Fitting a nanobody to an Alcanivorax glutaredoxin domain-containing protein

The site on this target, a glutaredoxin domain-containing protein from Alcanivorax, poses a problem of mixed chemistry. Across its helices and strands, oily side chains that prefer burial lie among polar and charged ones that need water or a bonding partner. A binder has to accommodate both.

Target sequence: MKRLVTKWKRWFQGSDSPALGRSPAQQRTLDQAGENLTLFFFPSCPFCRKVLREIEHMQLTIECRNIRQDVGARDALKAGGGRTTVPCLLISEGEQVQWLYESSDIVRFLRAWSASVLSG

Starting nanobody: QVQLQESGGGLVQSGGSLRLSCAASRNSFSVMDFGWYRQAPGNQRELVASISLLFRTNYVDSVKGRFTISRDIAENTVYLQMNSLNPEDTAVYYCKGEDPTLSPPEDYWGKGTQVTVSS

In silico complex, binder last:
């Protein structure tokens, strides 16, 4: 099931950041692994912006769903995660589905996740 | 510090099922790797199953197809579903957590839960 790409994701996909020291193969690996992640947010939320800035800094490609513009996203968040609180990161790996709340926890997870994906 | 508490052990007949739970104190659950280990009397503690923060799982050959490890971030809990149990599965089962984001990395162990499989 495909999700809409947010303006944050598209805007950043036009940027190149050699300061991260990633090869194109490493970036493709991250982009592919990132297909398993979905961020639920709305643009004016300060905690969501904290997560979005981290995604931007690390140049991750993650689907972002705006719960104030996408009723399906809000319904999915409530039904799956149990709360409509944002930010929330949906982690889908095979048949395992996890809902991670709290911006600080999401940032810490993304840092550990990206490092683990790149190391192998 | 992370604290791990196992539960769900007990006495079960051969062919039966049990589900072990390992509840972690909050903090670092989502970034940790977890494993279930077991120790029968007179034996060394051995790995049974593991699950990484990327949800990659591994199983010892003797439990493949019978045991399933999973994790639930919302509940800060790791599970071991044990099906088709036999008397050779009798052991104390321990949950181990590893936080690779620390330097040096830290390992945490639960106190264990007894699983006894009768014939």
């Amino acid at each position: 099931m495909k999700r809409l790409v947010t303006k944050w994701k598209r805007w950043f996909q036009g940027s190149d950041s050699p300061a991260l020291g990633r090869s194109p193969a490493q970036q493709r690996t991250l982009d592919q692994a990132g297909e398993n992640l979905t961020l639920f947010f709305f643009p004016s939320c300060p905690f969501c912006r904290k997560v979005l800035r981290e995604i931007e800094h690390m140049q991750l490609t993650i689907e972002c769903r705006n719960i104030r513009q996408d009723v399906g996203a809000r319904d999915a968040l409530k039904a799956g995660g149990g709360r409509t609180t944002v930010p929330c990161l949906l982690i889908s790996e095979g048949e395992q589905v996890q809902w991670l709340y709290e911006s600080s926890d999401i940032v810490r997870f993304l840092r550990a996740w990206s490092a683990s994906v790149l190391s192998g | 510090q992370v604290q791990l508490q196992e539960s769900g052990g007990g006495l079960v007949q051969s062919g039966g099922s049990l589900r072990l739970s390992c509840a972690a104190s909050r903090n670092s659950f989502s970034v940790m790797d977890f494993g279930w280990y077991r120790q029968a009397p007179g034996n060394q503690r051995e790995l049974v199953a593991s699950i990484s923060l990327l949800f990659r799982t591994n199983y010892v050959d003797s439990v493949k197809g019978r045991f399933t490890i999973s994790r639930d971030i919302a509940e800060n809990t790791v599970y071991l579903q044990m099906n088709s149990l036999n008397p050779e599965d009798t052991a104390v089962y321990y949950c181990k957590g590893e936080d690779p984001t620390l330097s040096p990395p830290e390992d945490y162990w639960g106190k264990g839960t007894q699983v006894t499989v009768s014939s």

Every structure and outcome here is computed, and none is measured. Numbering is sequential along each chain, without antibody conventions. Each step applies swaps to the working design, the best nanobody so far; CDR1, CDR2 and CDR3 are its binding loops.

Step 1. Problem: Determine whether predicted binding rises after Phe29Asn in CDR1. Solution: Yes, it rises sharply. The starting nanobody has no reliable placement on the target, whereas the variant docks with Asn29 against the target's helical Arg108. A small polar amide may suit this charged neighbourhood better than an oily ring. The swap is kept.

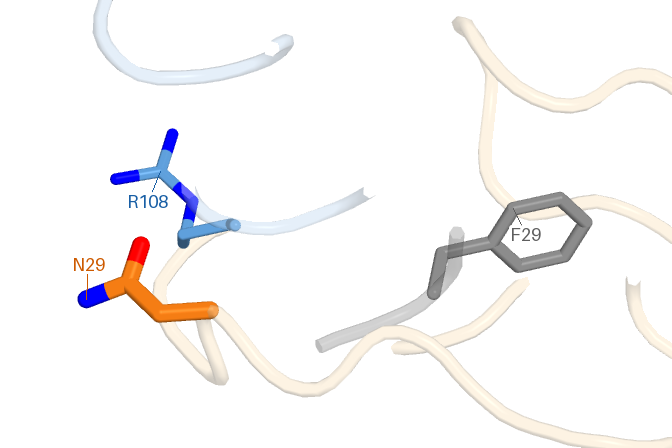
Phe29Asn near Arg108, with the old binder overlaid on the new pose, the old side chain gray, the new one orange and target residues blue. Dashes in these pictures mark polar contacts in a single prediction; the text follows the consensus of the predictions, so the two can differ.

Step 2. Problem: Compare Asp33Glu + Glu98Arg, in CDR1 and CDR3, with the working design: which is predicted to bind more tightly? Solution: The variant, so both swaps carry forward. The longer Glu33 preserves the hydrogen bond from Asp33 to target Ser116, while binder position 98 makes no lasting contact with either charge. The binder's Met32 replaces Val31 against target Phe109 and Ala112, and its Leu54 reaches target Asn36. Neither swap can be credited alone.

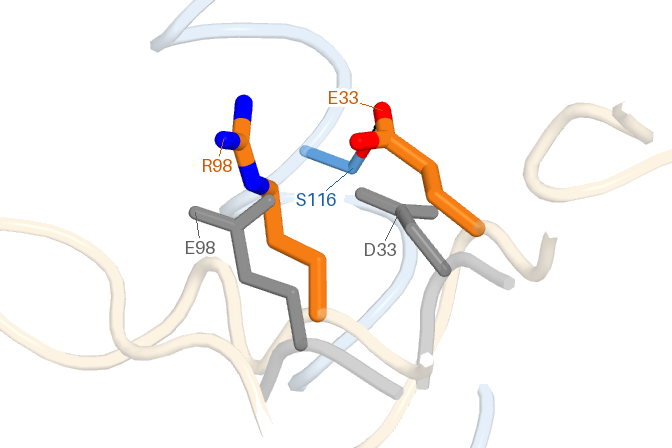
Asp33Glu + Glu98Arg, shown with target Ser116.

Step 3. Problem: Does Asn29Phe in CDR1 strengthen or weaken the modelled complex? Solution: It weakens it greatly and is dropped. Asn29 rests against target Arg108, but the ring only grazes it. Although binder Leu53 gains target Ala112, Met32 loses Phe109 and Ala112, and Leu54 loses Ile91. The oily ring seems to unsettle the fit well beyond its own position.

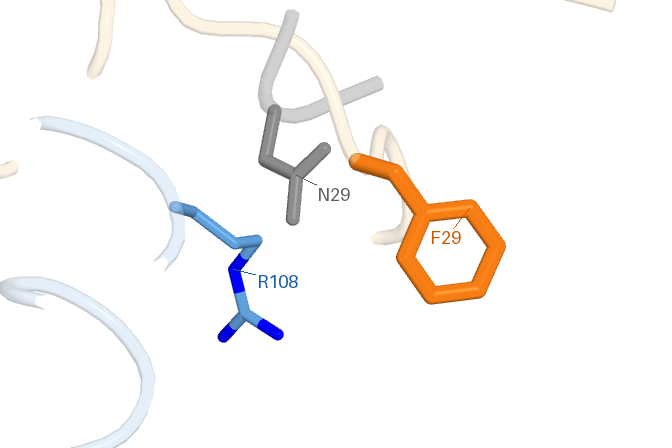
Asn29Phe beside target Arg108.

Step 4. Problem: Suppose Leu53Ile is made in CDR2. Would that be an upgrade for predicted binding? Solution: Yes, an upgrade, and it joins the working design. Leu53 lies against target Ser116, while Ile53 also covers Ala112 and Trp113. Branching nearer the backbone probably matches this largely nonpolar helix face better. Binder Val31, Leu54 and Pro100 gain target Phe109, Trp113 and Ala112 respectively, though Met32 loses its helix contacts and Leu54 leaves Ile91.

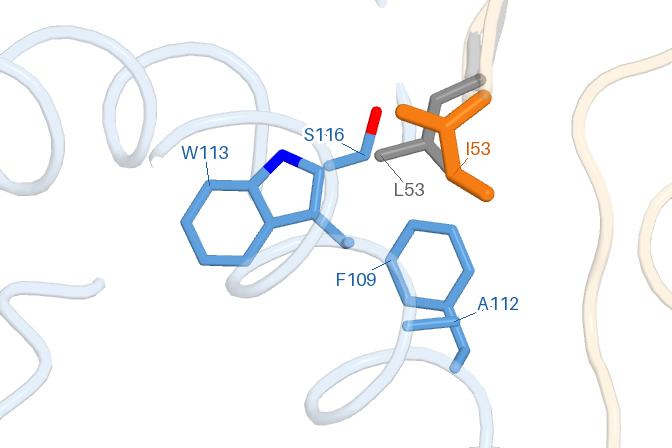
Leu53Ile with target Phe109, Ala112, Trp113 and Ser116.

Step 5. Problem: Is complex formation predicted to be favoured or disfavoured by Leu54Phe + Phe55Asn in CDR2? Solution: Strongly disfavoured, so the pair is discarded. Phe54 retains target Glu93 and Trp113 but trades Asn36 and Phe109 for Ser116 and Val117. Phe55 spans the target's strand residues Ile91, Glu93, Gln96 and Gln98, whereas Asn55 touches only Gln96. Backbone hydrogen bonds from binder positions 55 and 56 to Glu93 vanish. Lost strand coverage is a plausible cause, but either swap could contribute.

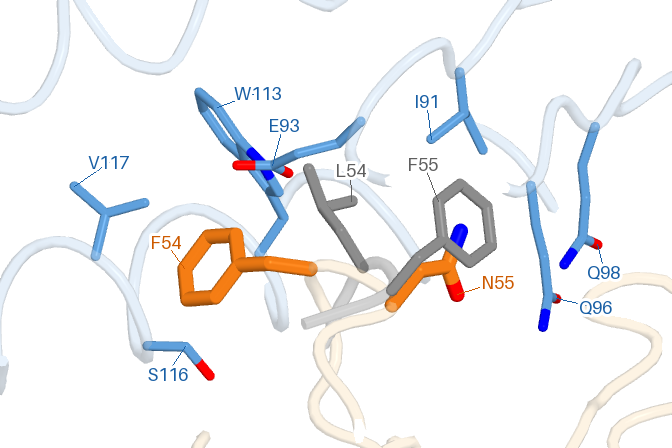
Leu54Phe + Phe55Asn among target residues including Ile91, Glu93, Gln96, Gln98 and Trp113.

Step 6. Problem: Determine whether predicted binding rises after Asn29His in CDR1. Solution: No, it stays about flat, and Asn29 remains. Histidine only brushes target Arg108, where asparagine sits snugly, so that contact appears dispensable. Since histidine is a ring too, its polarity may explain why it is tolerated and phenylalanine is not.

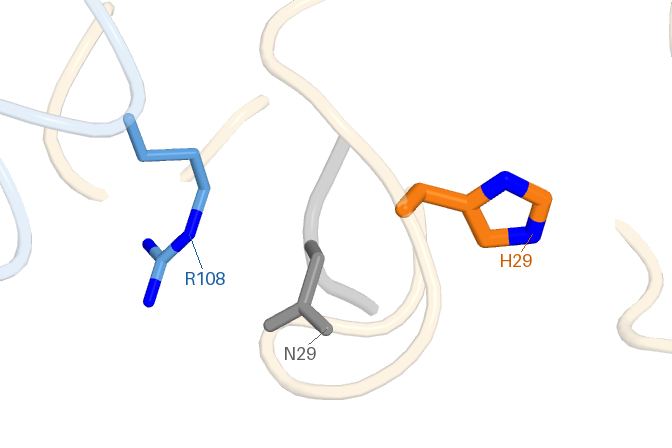
Asn29His beside target Arg108.

Step 7. Problem: Compare Asn29Phe in CDR1, now alongside Ile53, with the working design: which is expected to bind more tightly? Solution: The working design, by a wide margin, so it stands. Asn29 meets target Arg108, but with Phe29 the nanobody has no dependable pose. The improved CDR2 evidently cannot offset an oily ring here.

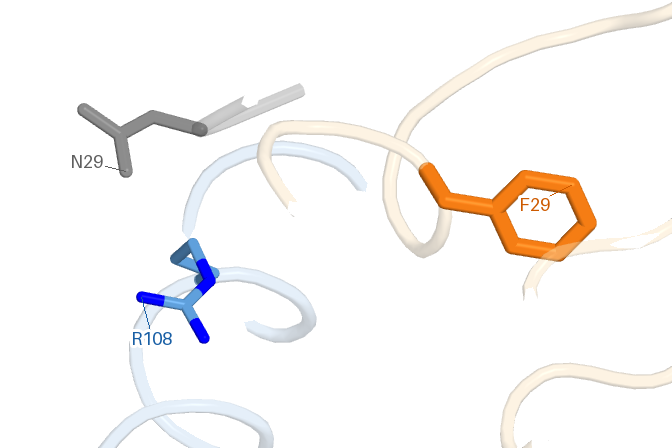
Asn29Phe near target Arg108, with the variant overlaid on the earlier pose.

Step 8. Problem: Does Val31Ile in CDR1 strengthen or weaken the modelled complex? Solution: It does neither appreciably, and Val31 stays. Valine contacts the target helix at Arg108, Phe109 and Ala112; isoleucine keeps the first two. Both are branched and nonpolar, and the extra carbon seems to fit without adding anything useful.

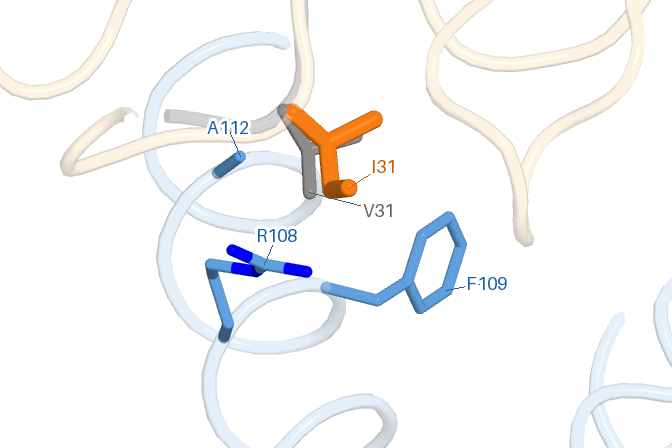
Val31Ile against target Arg108, Phe109 and Ala112.

Step 9. Problem: Suppose Phe55Leu is made in CDR2. Would predicted binding be upgraded? Solution: No, it is a large downgrade and is set aside. Leucine holds target Ile91 and Gln96 but gives up phenylalanine's contacts with Glu93 and Gln98, including the backbone hydrogen bond. Binder Leu54 also slips off target Asn36, Glu93 and Phe109, and new contacts elsewhere do not compensate. Oiliness alone appears insufficient: the strands probably need a broad, flat ring.

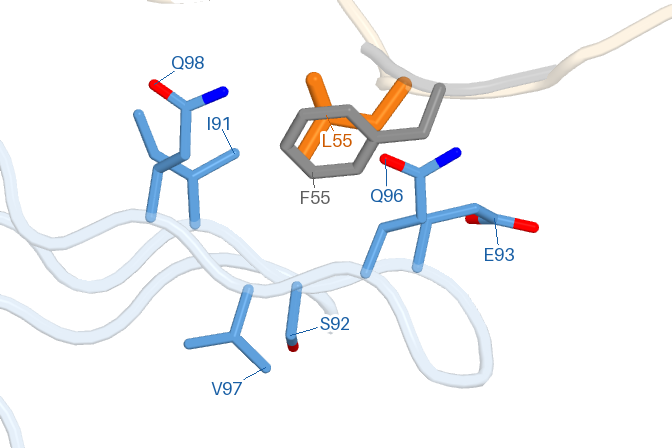
Phe55Leu over target strand residues including Ile91, Glu93, Gln96 and Gln98.

Step 10. Problem: Do Ser28Arg + Pro100Arg, in CDR1 and CDR3, favour or disfavour the predicted complex? Solution: They disfavour it heavily, and neither is kept. Ser28 has no persistent target contact, while Pro100 nestles against the target's Ala112, Ala115 and Ser116. With both arginines, no trustworthy pose emerges. A long charged chain may suit that patch of small residues poorly, though the two swaps are not separated here.

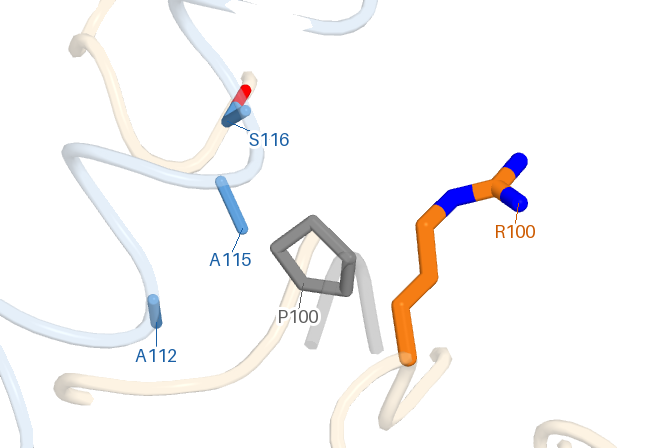
Pro100Arg with target Ala112, Ala115 and Ser116.

Step 11. Problem: Determine whether predicted binding rises after Leu54Ile in CDR2. Solution: No, it is roughly level, so Leu54 is retained. Both isomers contact target Asn36, Glu93 and Phe109. Isoleucine exchanges Trp113 for Ile91, and binder Phe55 adds target Ser92 and Val97. This spot between helix and strand seems to accept either aliphatic shape.

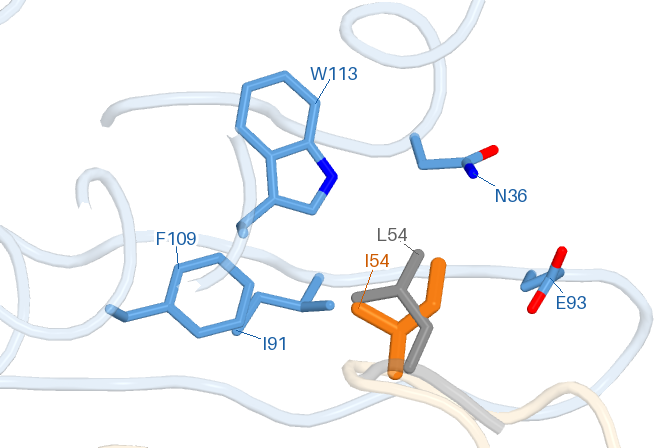
Leu54Ile among target Asn36, Ile91, Glu93, Phe109 and Trp113.

Step 12. Problem: Compare Ser52Asp in CDR2 with the working design: which is predicted to bind more tightly? Solution: The working design, by far, and it is left unchanged. Ser52 just skims target Glu93, while Asp52 makes no stable contact. Binder Asn29 gains a hydrogen bond to target Asp105, but Glu33 and Ile53 lose Ser116, and Val31 loses Phe109. Added bulk or repulsion from Glu93 could be responsible.

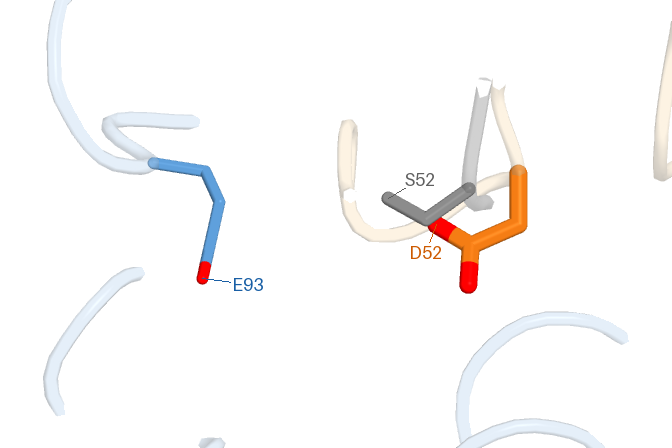
Ser52Asp near target Glu93.

Step 13. Problem: Does Ser52Asn in CDR2 strengthen or weaken the modelled complex? Solution: It weakens it severely, so Ser52 stays. Asparagine loses serine's faint touch on target Glu93. Binder Ile53 shifts from target Ser116 to Phe109, and Leu54 from Asn36 and Phe109 to Val117. Because a neutral amide also fares badly, charge cannot be the whole explanation; the loop probably needs serine's small size.

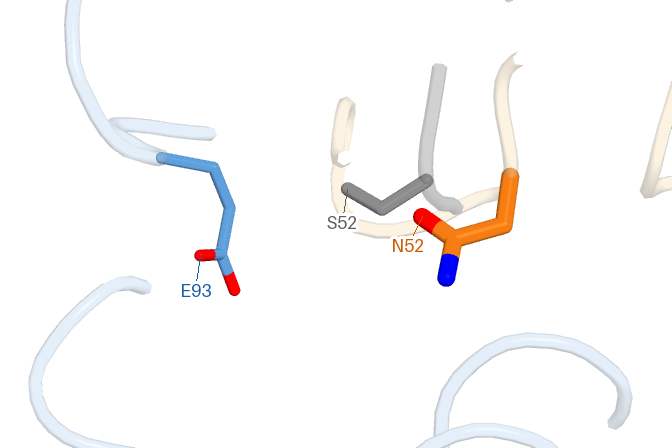
Ser52Asn near target Glu93.

Step 14. Problem: Suppose Val31Glu + Arg56Gly are made in CDR1 and CDR2. Would that upgrade predicted binding? Solution: No, it is a steep downgrade, and both are abandoned. Val31 lies on target Arg108, Phe109 and Ala112, and Arg56 forms a backbone hydrogen bond with target Glu93; the variant cannot be placed with confidence. Glutamate may be costly to bury against Phe109, or glycine may loosen CDR2, but their shares are unknown.

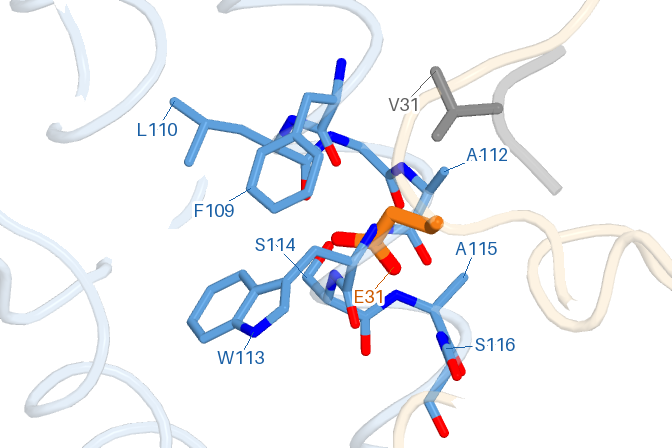
Val31Glu near the target helix from Phe109 to Ser116, with the variant overlaid on the earlier pose.

Step 15. Problem: Is the predicted complex favoured or disfavoured by Ser28Asn + Asn29Ala in CDR1? Solution: Markedly disfavoured, so the working design stands. Ser28 makes no regular contact and Asn29 leans on target Arg108, while the variant has no convincing pose. This fits a need for polarity at position 29, although Ser28Asn may also disturb the loop.

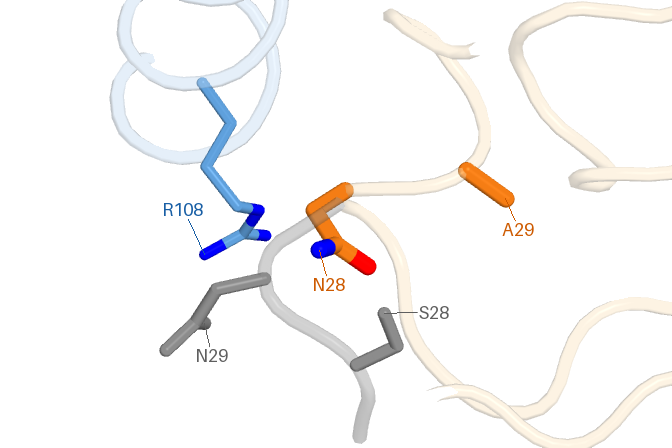
Ser28Asn + Asn29Ala near target Arg108, with the variant overlaid on the earlier pose.

Step 16. Problem: Determine whether predicted binding rises after Pro100Glu in CDR3. Solution: No, it falls steeply, and Pro100 is retained. Proline covers target Ala112, Ala115 and Ser116, but glutamate finds no steady partner. The pose shifts, parting binder Glu33 and Ile53 from target Ser116, and Val31 from Phe109. As both charged replacements appear in much poorer designs, this patch probably prefers proline's compact, rigid, nonpolar ring.

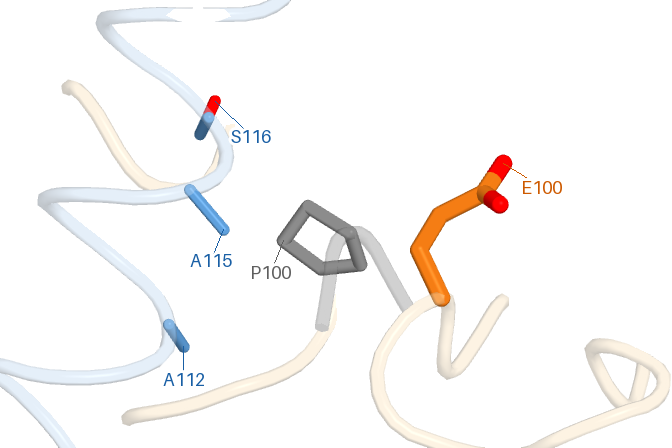
Pro100Glu with target Ala112, Ala115 and Ser116.

The best design overall comes from step 4 and carries Phe29Asn + Asp33Glu + Leu53Ile + Glu98Arg. Its interface is confidently modelled, and its predicted binding is far better than that of the starting nanobody.

Final nanobody: QVQLQESGGGLVQSGGSLRLSCAASRNSNSVMEFGWYRQAPGNQRELVASISILFRTNYVDSVKGRFTISRDIAENTVYLQMNSLNPEDTAVYYCKGRDPTLSPPEDYWGKGTQVTVSS

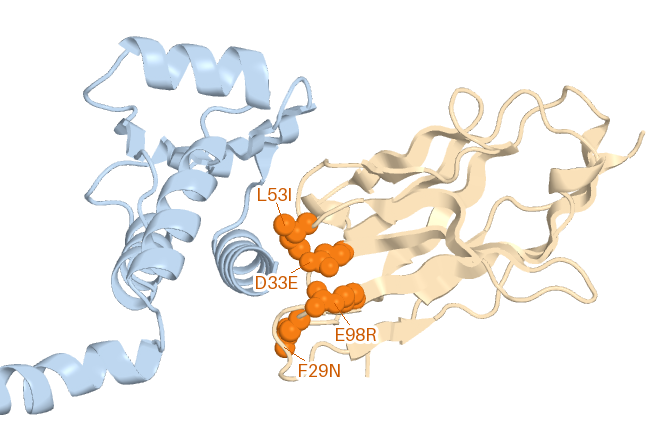
The whole final complex, with the target pale blue, the binder pale orange and the side chains that differ from the start as orange spheres.

For the target helix from Arg108 to Ser116, the predictions favour compact nonpolar binder residues: valine or isoleucine at 31, isoleucine at 53 and proline at 100. These are flanked by polar asparagine or histidine at 29, near Arg108, and by Glu33, adopted together with Arg98, which hydrogen-bonds to Ser116.

Toward the target's strands, they favour leucine or isoleucine at binder position 54, a broad phenylalanine at 55 and a small serine at 52. Binder Phe55 and Arg56 make backbone hydrogen bonds to target Glu93, and the untested framework residues Arg71 and Ile73 do so to Gln98. The predictions argue against phenylalanine at 29, aspartate or asparagine at 52, a smaller side chain at 55 and charge at 100. Charge at 31 is also suspect, though it appears only in a paired swap.